The starting design is a 64-residue minibinder that lays two helices against a mostly helical face of a DUF4351 domain-containing protein from Thiorhodovibrio.

Target sequence: MHIIELPKADRLRLTSRQEADLQAWIKFFKHWQEDTTMSAIDSAPVQDAWADLKRISADEDERYRALARERALSDAVTERNFALREGRQEGRKQGQAALLQRLLAKRFGPLDDSTQSRLQTATQEQLEHWSERILDAPTLSAVFDQH

Starting binder sequence: SSPAEQASQRYIRKVRSLQRTLRKALRAMERLLRAEGDRELLREVQKYQREADGVLSRAIRHAQ

A model of the two together, with the target as the first chain:
Amino acid sequence: MHIIELPKADRLRLTSRQEADLQAWIKFFKHWQEDTTMSAIDSAPVQDAWADLKRISADEDERYRALARERALSDAVTERNFALREGRQEGRKQGQAALLQRLLAKRFGPLDDSTQSRLQTATQEQLEHWSERILDAPTLSAVFDQH
Amino acid sequence: SSPAEQASQRYIRKVRSLQRTLRKALRAMERLLRAEGDRELLREVQKYQREADGVLSRAIRHAQ
């Protein structure tokens, strides 16, 4: 507001038109995001520049917001899919362990806590291997042997 | 060239034309404000012009 009014005439050496143009452009550069201030500027070149710059700036802001939303959504989908895959794999393994525990108990009698813990912490490959041996093994310990 | 590429080129030319207009305005203001000796206003105008120029440069890059 204050300094736009006051070029000193002998130092500045401007025509009245050059001074008006200067003041309009100073207001534009300082205030182009403030609609009320810009609406009052009586300069067609400044009004044209304002409309274009405001539109381009809004388009760039919208583009950044759209990219941020897309990235957040993609991250959320990735996290959900990973959690679902982990849950499905663990559920299948736990089901295999529970079945094997039931079959071993039926064939060899009640299982102690050590054997139950071994089944619950086993890999899928171990559970498959032991399941193949349960029919042929003469004792419980023979099911878990590496032979 | 394709209609979409032609639209992009027209947009880029418009943004560059505005950018040239604003840079010319800055140069005229710099000359007048230096003659006046108002270094504080000159610094403010240069800062605000850099901000607007940055918006236009980004728009050009993203349209390419």

The structures here are modeled, and every effect on binding is a prediction rather than a measurement.

On the binder's first helix, T21, L22, A25 and M29 cover a hydrophobic patch around target W25, F28 and F29. Binder L32 reaches target L14 and L22 on one side, while binder V15 and L18 meet the stretch from target A49 to I56 on the other. The second helix runs from binder L41 on target I26, past binder Y48 on target F29, to binder H62 on target E60 and R63. Salt bridges join binder K14 to target D52 and binder E44 to target K30. Each step makes one substitution in the incumbent, the best design so far.

The first step is L18->H, in the first helix. By the model, the variant is far less likely to bind. Leucine nestles against target A49, D52 and L53, whereas the histidine variant cannot be placed reliably. A polar ring is probably a poor match for this largely nonpolar spot. The start remains the incumbent.

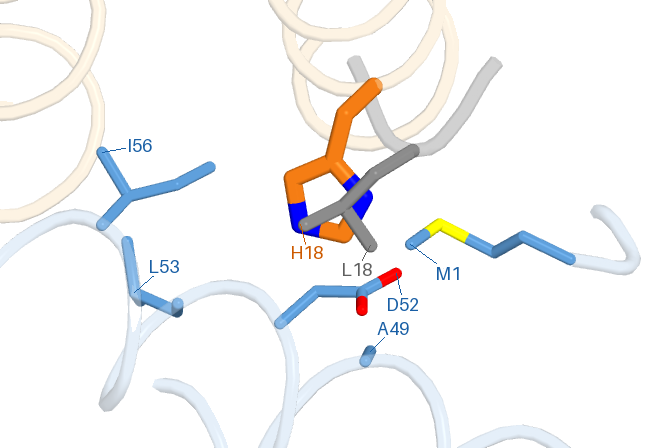
L18->H, with the old side chain in gray, the new one in orange, and target residues including A49, D52, L53 and I56 in blue. Throughout, dashed lines are the polar contacts of just the one model drawn; the text counts only contacts that most of the models share.

V55->Q, in the second helix, leaves predicted stability about the same. Valine rests on target I56 and S57; glutamine only grazes target W32. The binder shifts, bringing its N-terminal end against target A66, L67 and E70 while losing contacts that include the salt bridge to target D52. Gains and losses may cancel, and V55 stays.

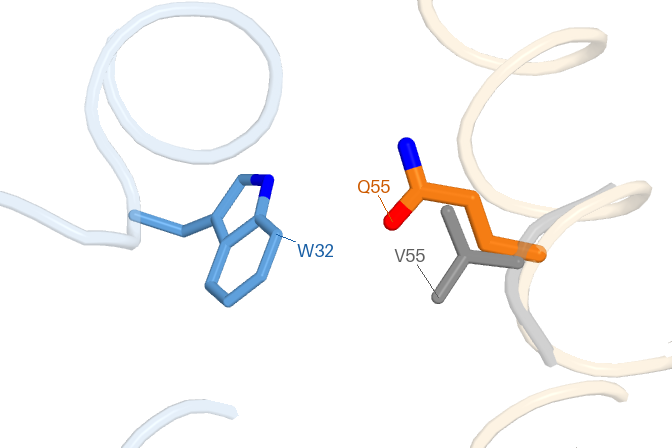
V55->Q beside target W32, with the old binder laid onto the new pose.

M29->K is predicted to destabilize the complex severely. Methionine lies among target L22, W25, I26 and F29, and with lysine the model settles on no dependable arrangement. The two side chains have similar reach, so the likely cost is burying a charge among hydrophobic groups. The substitution is dropped.

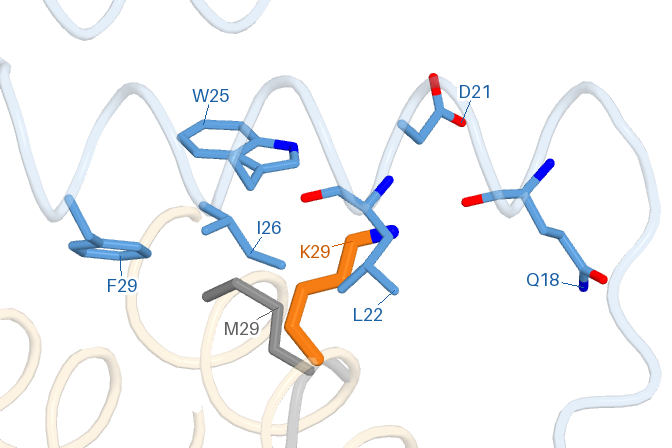
M29->K near target L22, W25, I26 and F29, with the variant laid onto the earlier pose.

With Y48->F, the design is much less likely to bind, by the model. Tyrosine leans on target F29 and K30; without its hydroxyl, the binder's placement becomes uncertain. That suggests a role for the hydroxyl, though no hydrogen bond is seen that would explain it. Y48 is retained.

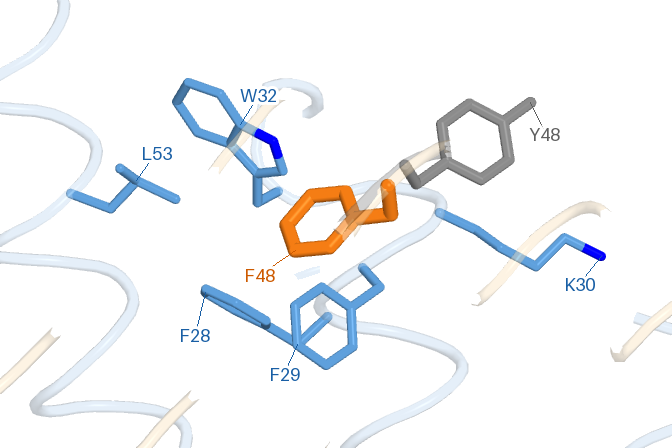
Y48->F near target F28, F29, K30 and W32, with the variant laid onto the earlier pose.

Q49->A is predicted to stabilize the complex. Both side chains touch target F29, but the pose moves: binder A4 meets target A66 and L67, and binder A7 meets target R63, while contacts with target D52 and S57 lapse. A small, nonpolar, helix-favoring residue may sit against the aromatic ring more easily than an amide. This variant becomes the incumbent.

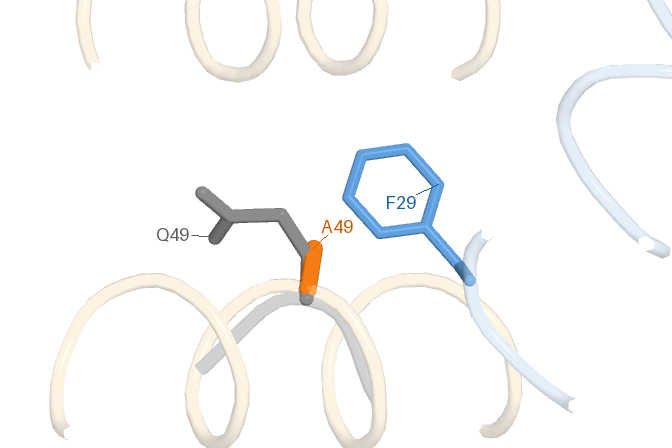
Q49->A beside target F29, with the old binder laid onto the new pose.

A52->N is about as likely to bind as the incumbent, by the model. Alanine here touches target F29 and W32. Asparagine stays against F29 and hydrogen-bonds to its backbone and to W32, while binder R10 loses a salt bridge to target E62. The new bonds may only repay the cost of stripping water from the amide. A52 stays.

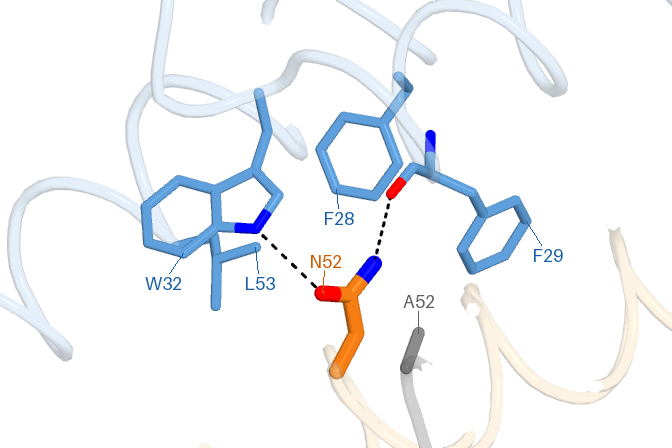
A52->N among target F28, F29, W32 and L53.

M29->L makes the design more likely to bind, by the model. In the incumbent, methionine contacts target L22, W25 and F29; leucine keeps these and adds I26. The pose shifts, giving up the N-terminal contacts with target R63, A66 and L67 as binder L18, T21 and E44 settle against target D52, W25 and K30, respectively. A branched, uncharged side chain seems to fit this hydrophobic site well. The incumbent now carries A49 and L29.

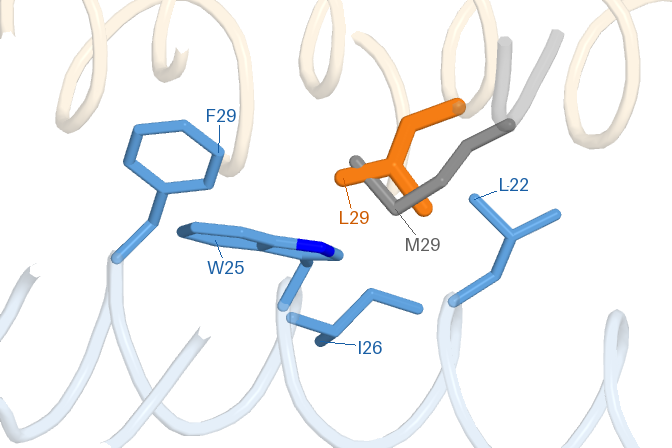
M29->L among target L22, W25, I26 and F29.

Predicted stability holds roughly level with T21->V. Valine lies against target W25 just as threonine does, and binder L32 and E36 pick up target L12 and P7, respectively. Exchanging a hydroxyl for a methyl preserves the shape, which may be all this contact needs. T21 is kept.

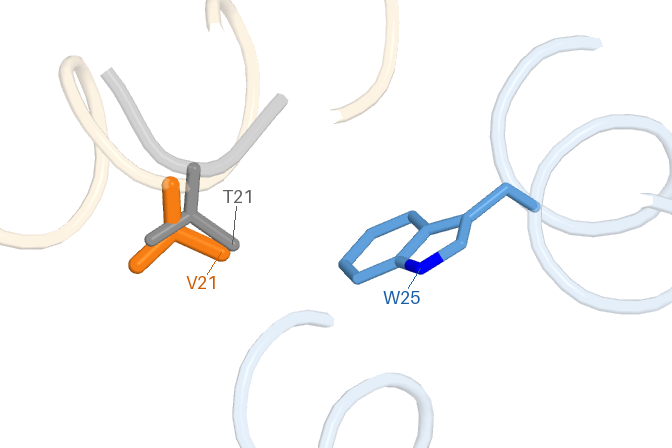
T21->V beside target W25.

A25->V has little effect on the modeled likelihood of binding. Alanine touches target W25 and F29, and valine extends to target I3, as does binder K24. However, binder T21 and L29 lose touch with target W25, so the added bulk appears to redistribute contact without improving it. The incumbent stands.

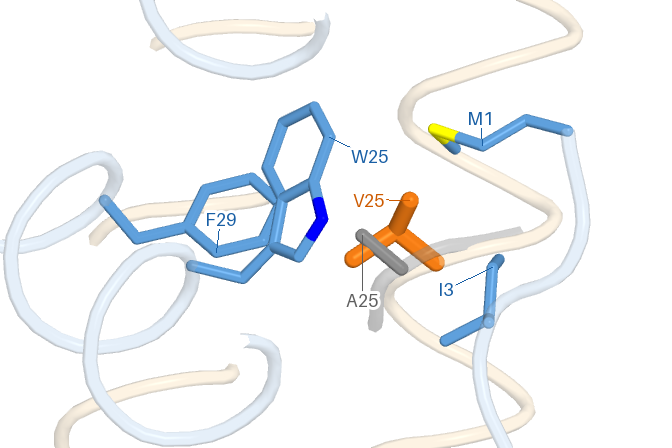
A25->V with target M1, I3, W25 and F29.

At the same position, A25->R is predicted neither to stabilize nor to destabilize the complex appreciably. Arginine keeps the contacts with target W25 and F29; binder V45 gains target F29, and binder T21 loses target W25. Presumably the long side chain can lie along the rings with its charge toward water. Alanine remains.

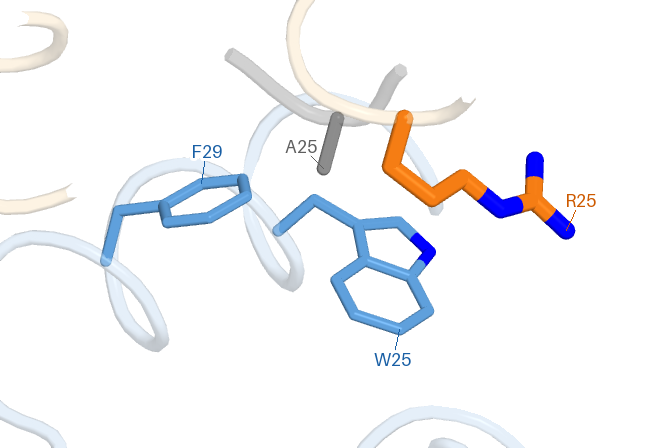
A25->R beside target W25 and F29.

L22->W is predicted to destabilize the complex greatly. The binder's leucine fits against target W25, F28 and F29, but the tryptophan variant finds no convincing placement. Although the surroundings are aromatic, the indole is probably too large for the space. Binder L22 stays.

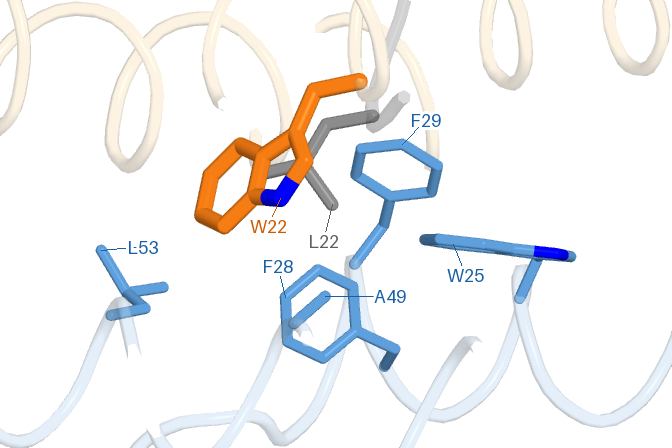
Binder L22->W among target W25, F28, F29, A49 and L53.

Y11->R, in the first helix, leaves the design about equally likely to bind, by the model. Tyrosine only brushes target I56 and D59, whereas arginine forms a salt bridge with D59. An ion pair at the rim competes with water, which may explain why it brings no clear gain. It is not adopted.

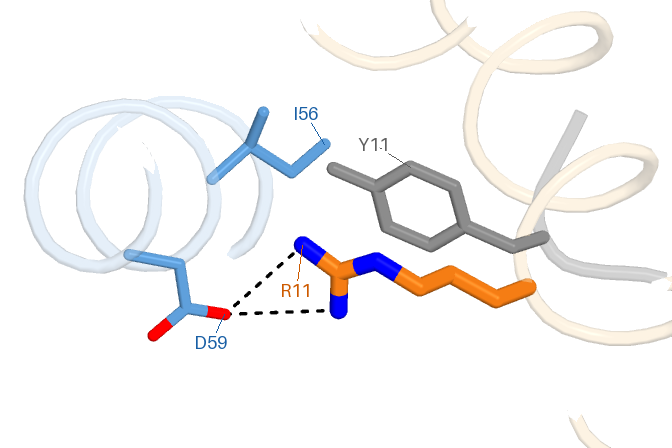
Y11->R beside target I56 and D59.

For Y11->N, the predicted stability of the complex is essentially unchanged. Asparagine trades tyrosine's light contacts for a hydrogen bond to target R55, and binder E36 gains contact with target L12. This peripheral bond seems to be worth little, and the incumbent holds.

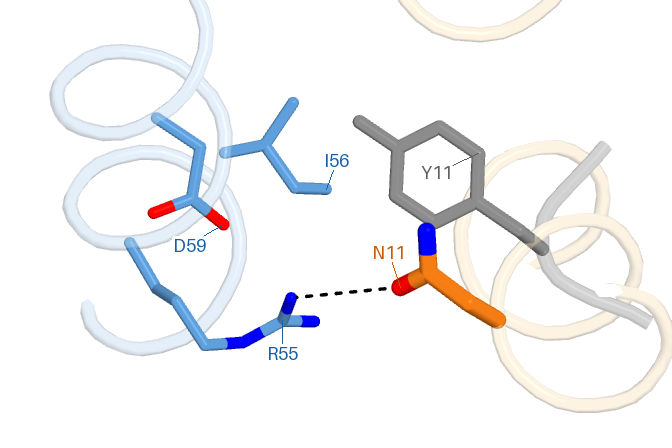
Y11->N near target R55, I56 and D59.

Y11->H comes out about even with the incumbent in modeled likelihood of binding. Histidine skims target R55 in place of I56 and D59. One marginal contact replaces another, consistent with a position that contributes little direct packing. Y11 is kept.

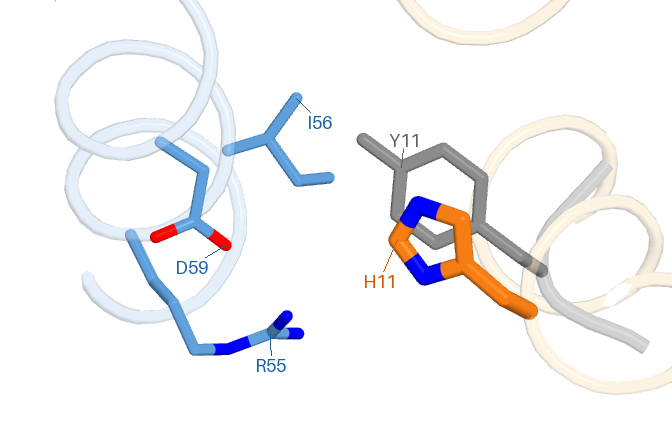
Y11->H near target R55, I56 and D59.

A59->R, late in the second helix, is predicted to destabilize the complex. Alanine sits against target E60, and arginine makes a salt bridge to it. The binder's N-terminal end gains target A66, L67 and E70, but binder E44, V55 and L56 lose their packing against target K30, S57 and L53, respectively. Fitting in the long side chain may unseat the second helix. A59 stays.

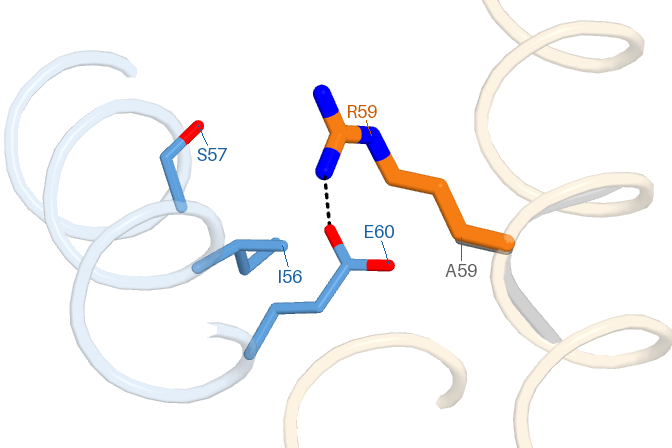
A59->R near target I56, S57 and E60, with the old binder laid onto the new pose.

After Y11->L, the model rates the design far less likely to bind. Leucine presses against target I56 and E60, where tyrosine made only glancing contact with I56 and D59. Meanwhile binder A59 loses target E60, and binder H62 no longer rests on target R63. Leucine may compete with the end of the second helix for this surface. The substitution is discarded.

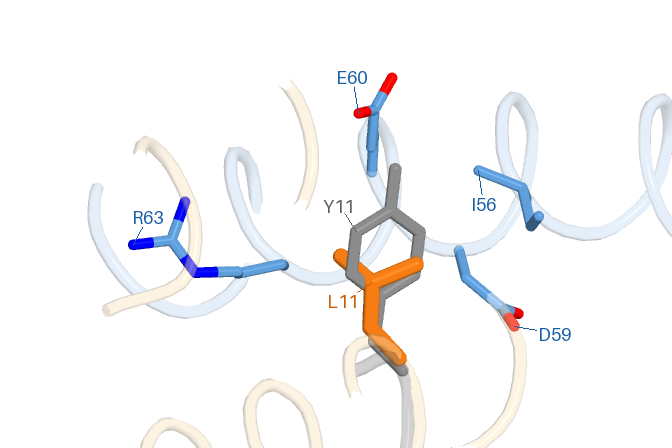
Y11->L near target I56, D59, E60 and R63, with the old binder laid onto the new pose.

A59->M makes binding less likely, by the model. Methionine leaves target E60 and scarcely reaches target I56. The binder shifts, gaining N-terminal contacts while its L18, L41 and E44 lose packing against target D52, I26 and K30, respectively. Since a charged and a nonpolar long side chain both fare worse than alanine, size is the likely problem. The incumbent is unchanged.

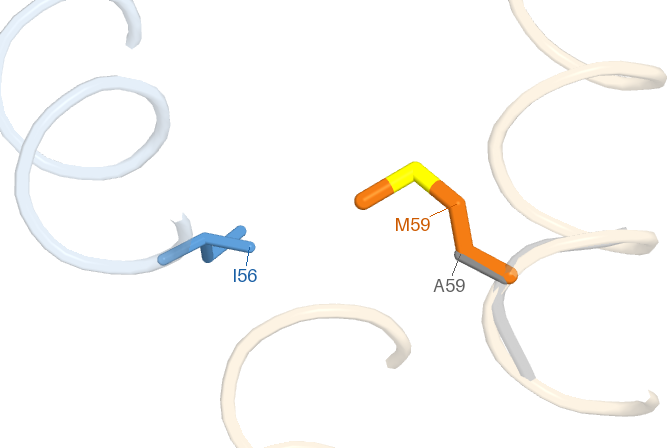
A59->M beside target I56, with the old binder laid onto the new pose.

Y11->F is predicted to destabilize the complex. Phenylalanine holds no consistent contact with the target, not even tyrosine's faint ones, and binder L32 loses target L22. The contacts explain this only partly. Across the variants at this position, polar side chains are tolerated and purely hydrophobic ones are not, which suggests a site exposed to water. Tyrosine stays.

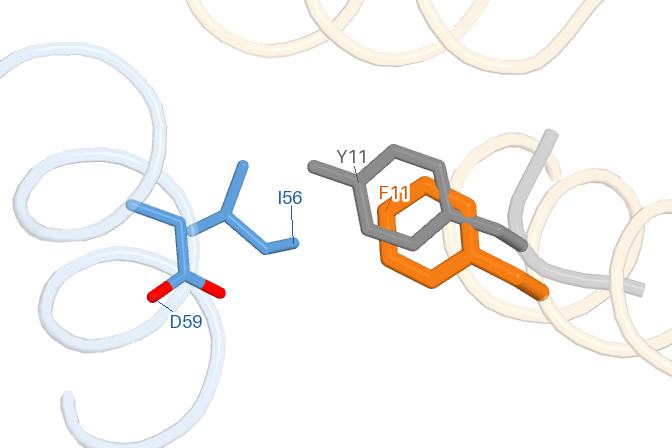
Y11->F beside target I56 and D59.

V15->M produces no clear change in predicted stability. Methionine rests on target I56 as valine does, and binder Y11 now lies against I56 too and hydrogen-bonds to target D59. Either nonpolar side chain apparently serves, and V15 is retained.

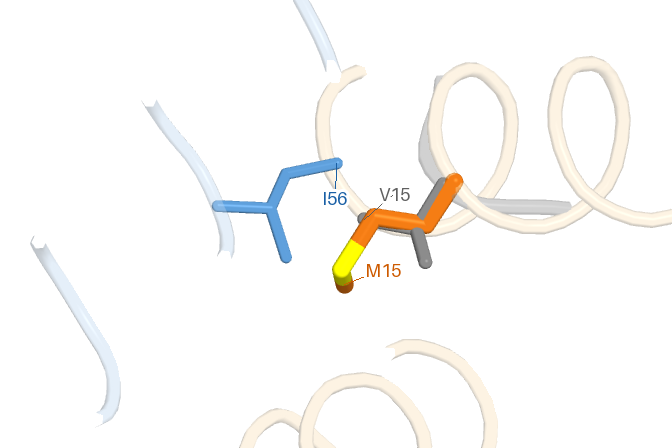
V15->M beside target I56.

The best design of the series is the incumbent carrying Q49->A and M29->L. By the model it is far more likely to bind than the start, and its interface is predicted with confidence.

Final binder sequence: SSPAEQASQRYIRKVRSLQRTLRKALRALERLLRAEGDRELLREVQKYAREADGVLSRAIRHAQ

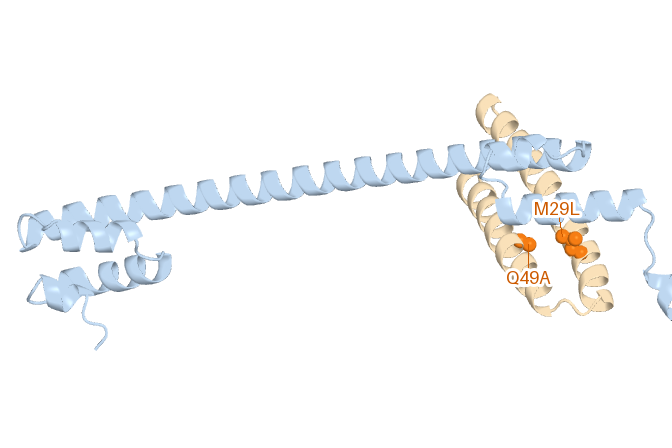
The final complex, with the target in pale blue, the binder in pale orange, and the substituted binder side chains L29 and A49 as orange spheres.

The predictions favor a binder that covers the target's W25, I26, F28 and F29 patch with well-fitted nonpolar side chains. Leucine is the best residue tried at binder position 29, and also at 22 and at 18, which extends the core to target A49 and L53. Lysine at 29, tryptophan at 22 and histidine at 18 each carry a large predicted penalty, so charge, excess bulk and polarity are best kept out of this core.

On the binder's second helix, the model prefers tyrosine at 48, hydroxyl included, against target F29 and K30. It favors alanine at 49, beside target F29, and at 59, beside target E60, where long side chains do worse. Binder L56 on target L53 and I56, the salt bridge from binder E44 to target K30, and the hydrogen bond from binder H62 to target E60 also belong to the final interface, though no substitution tests them.

Binder positions 15, 21, 25, 52 and 55 accept the alternatives tried without clear benefit. Position 11 is best left as tyrosine or another side chain with a polar group, avoiding leucine and phenylalanine. None of the substituted side chains that form a new salt bridge or hydrogen bond improves predicted binding; the gains come from modestly sized nonpolar side chains around target F29.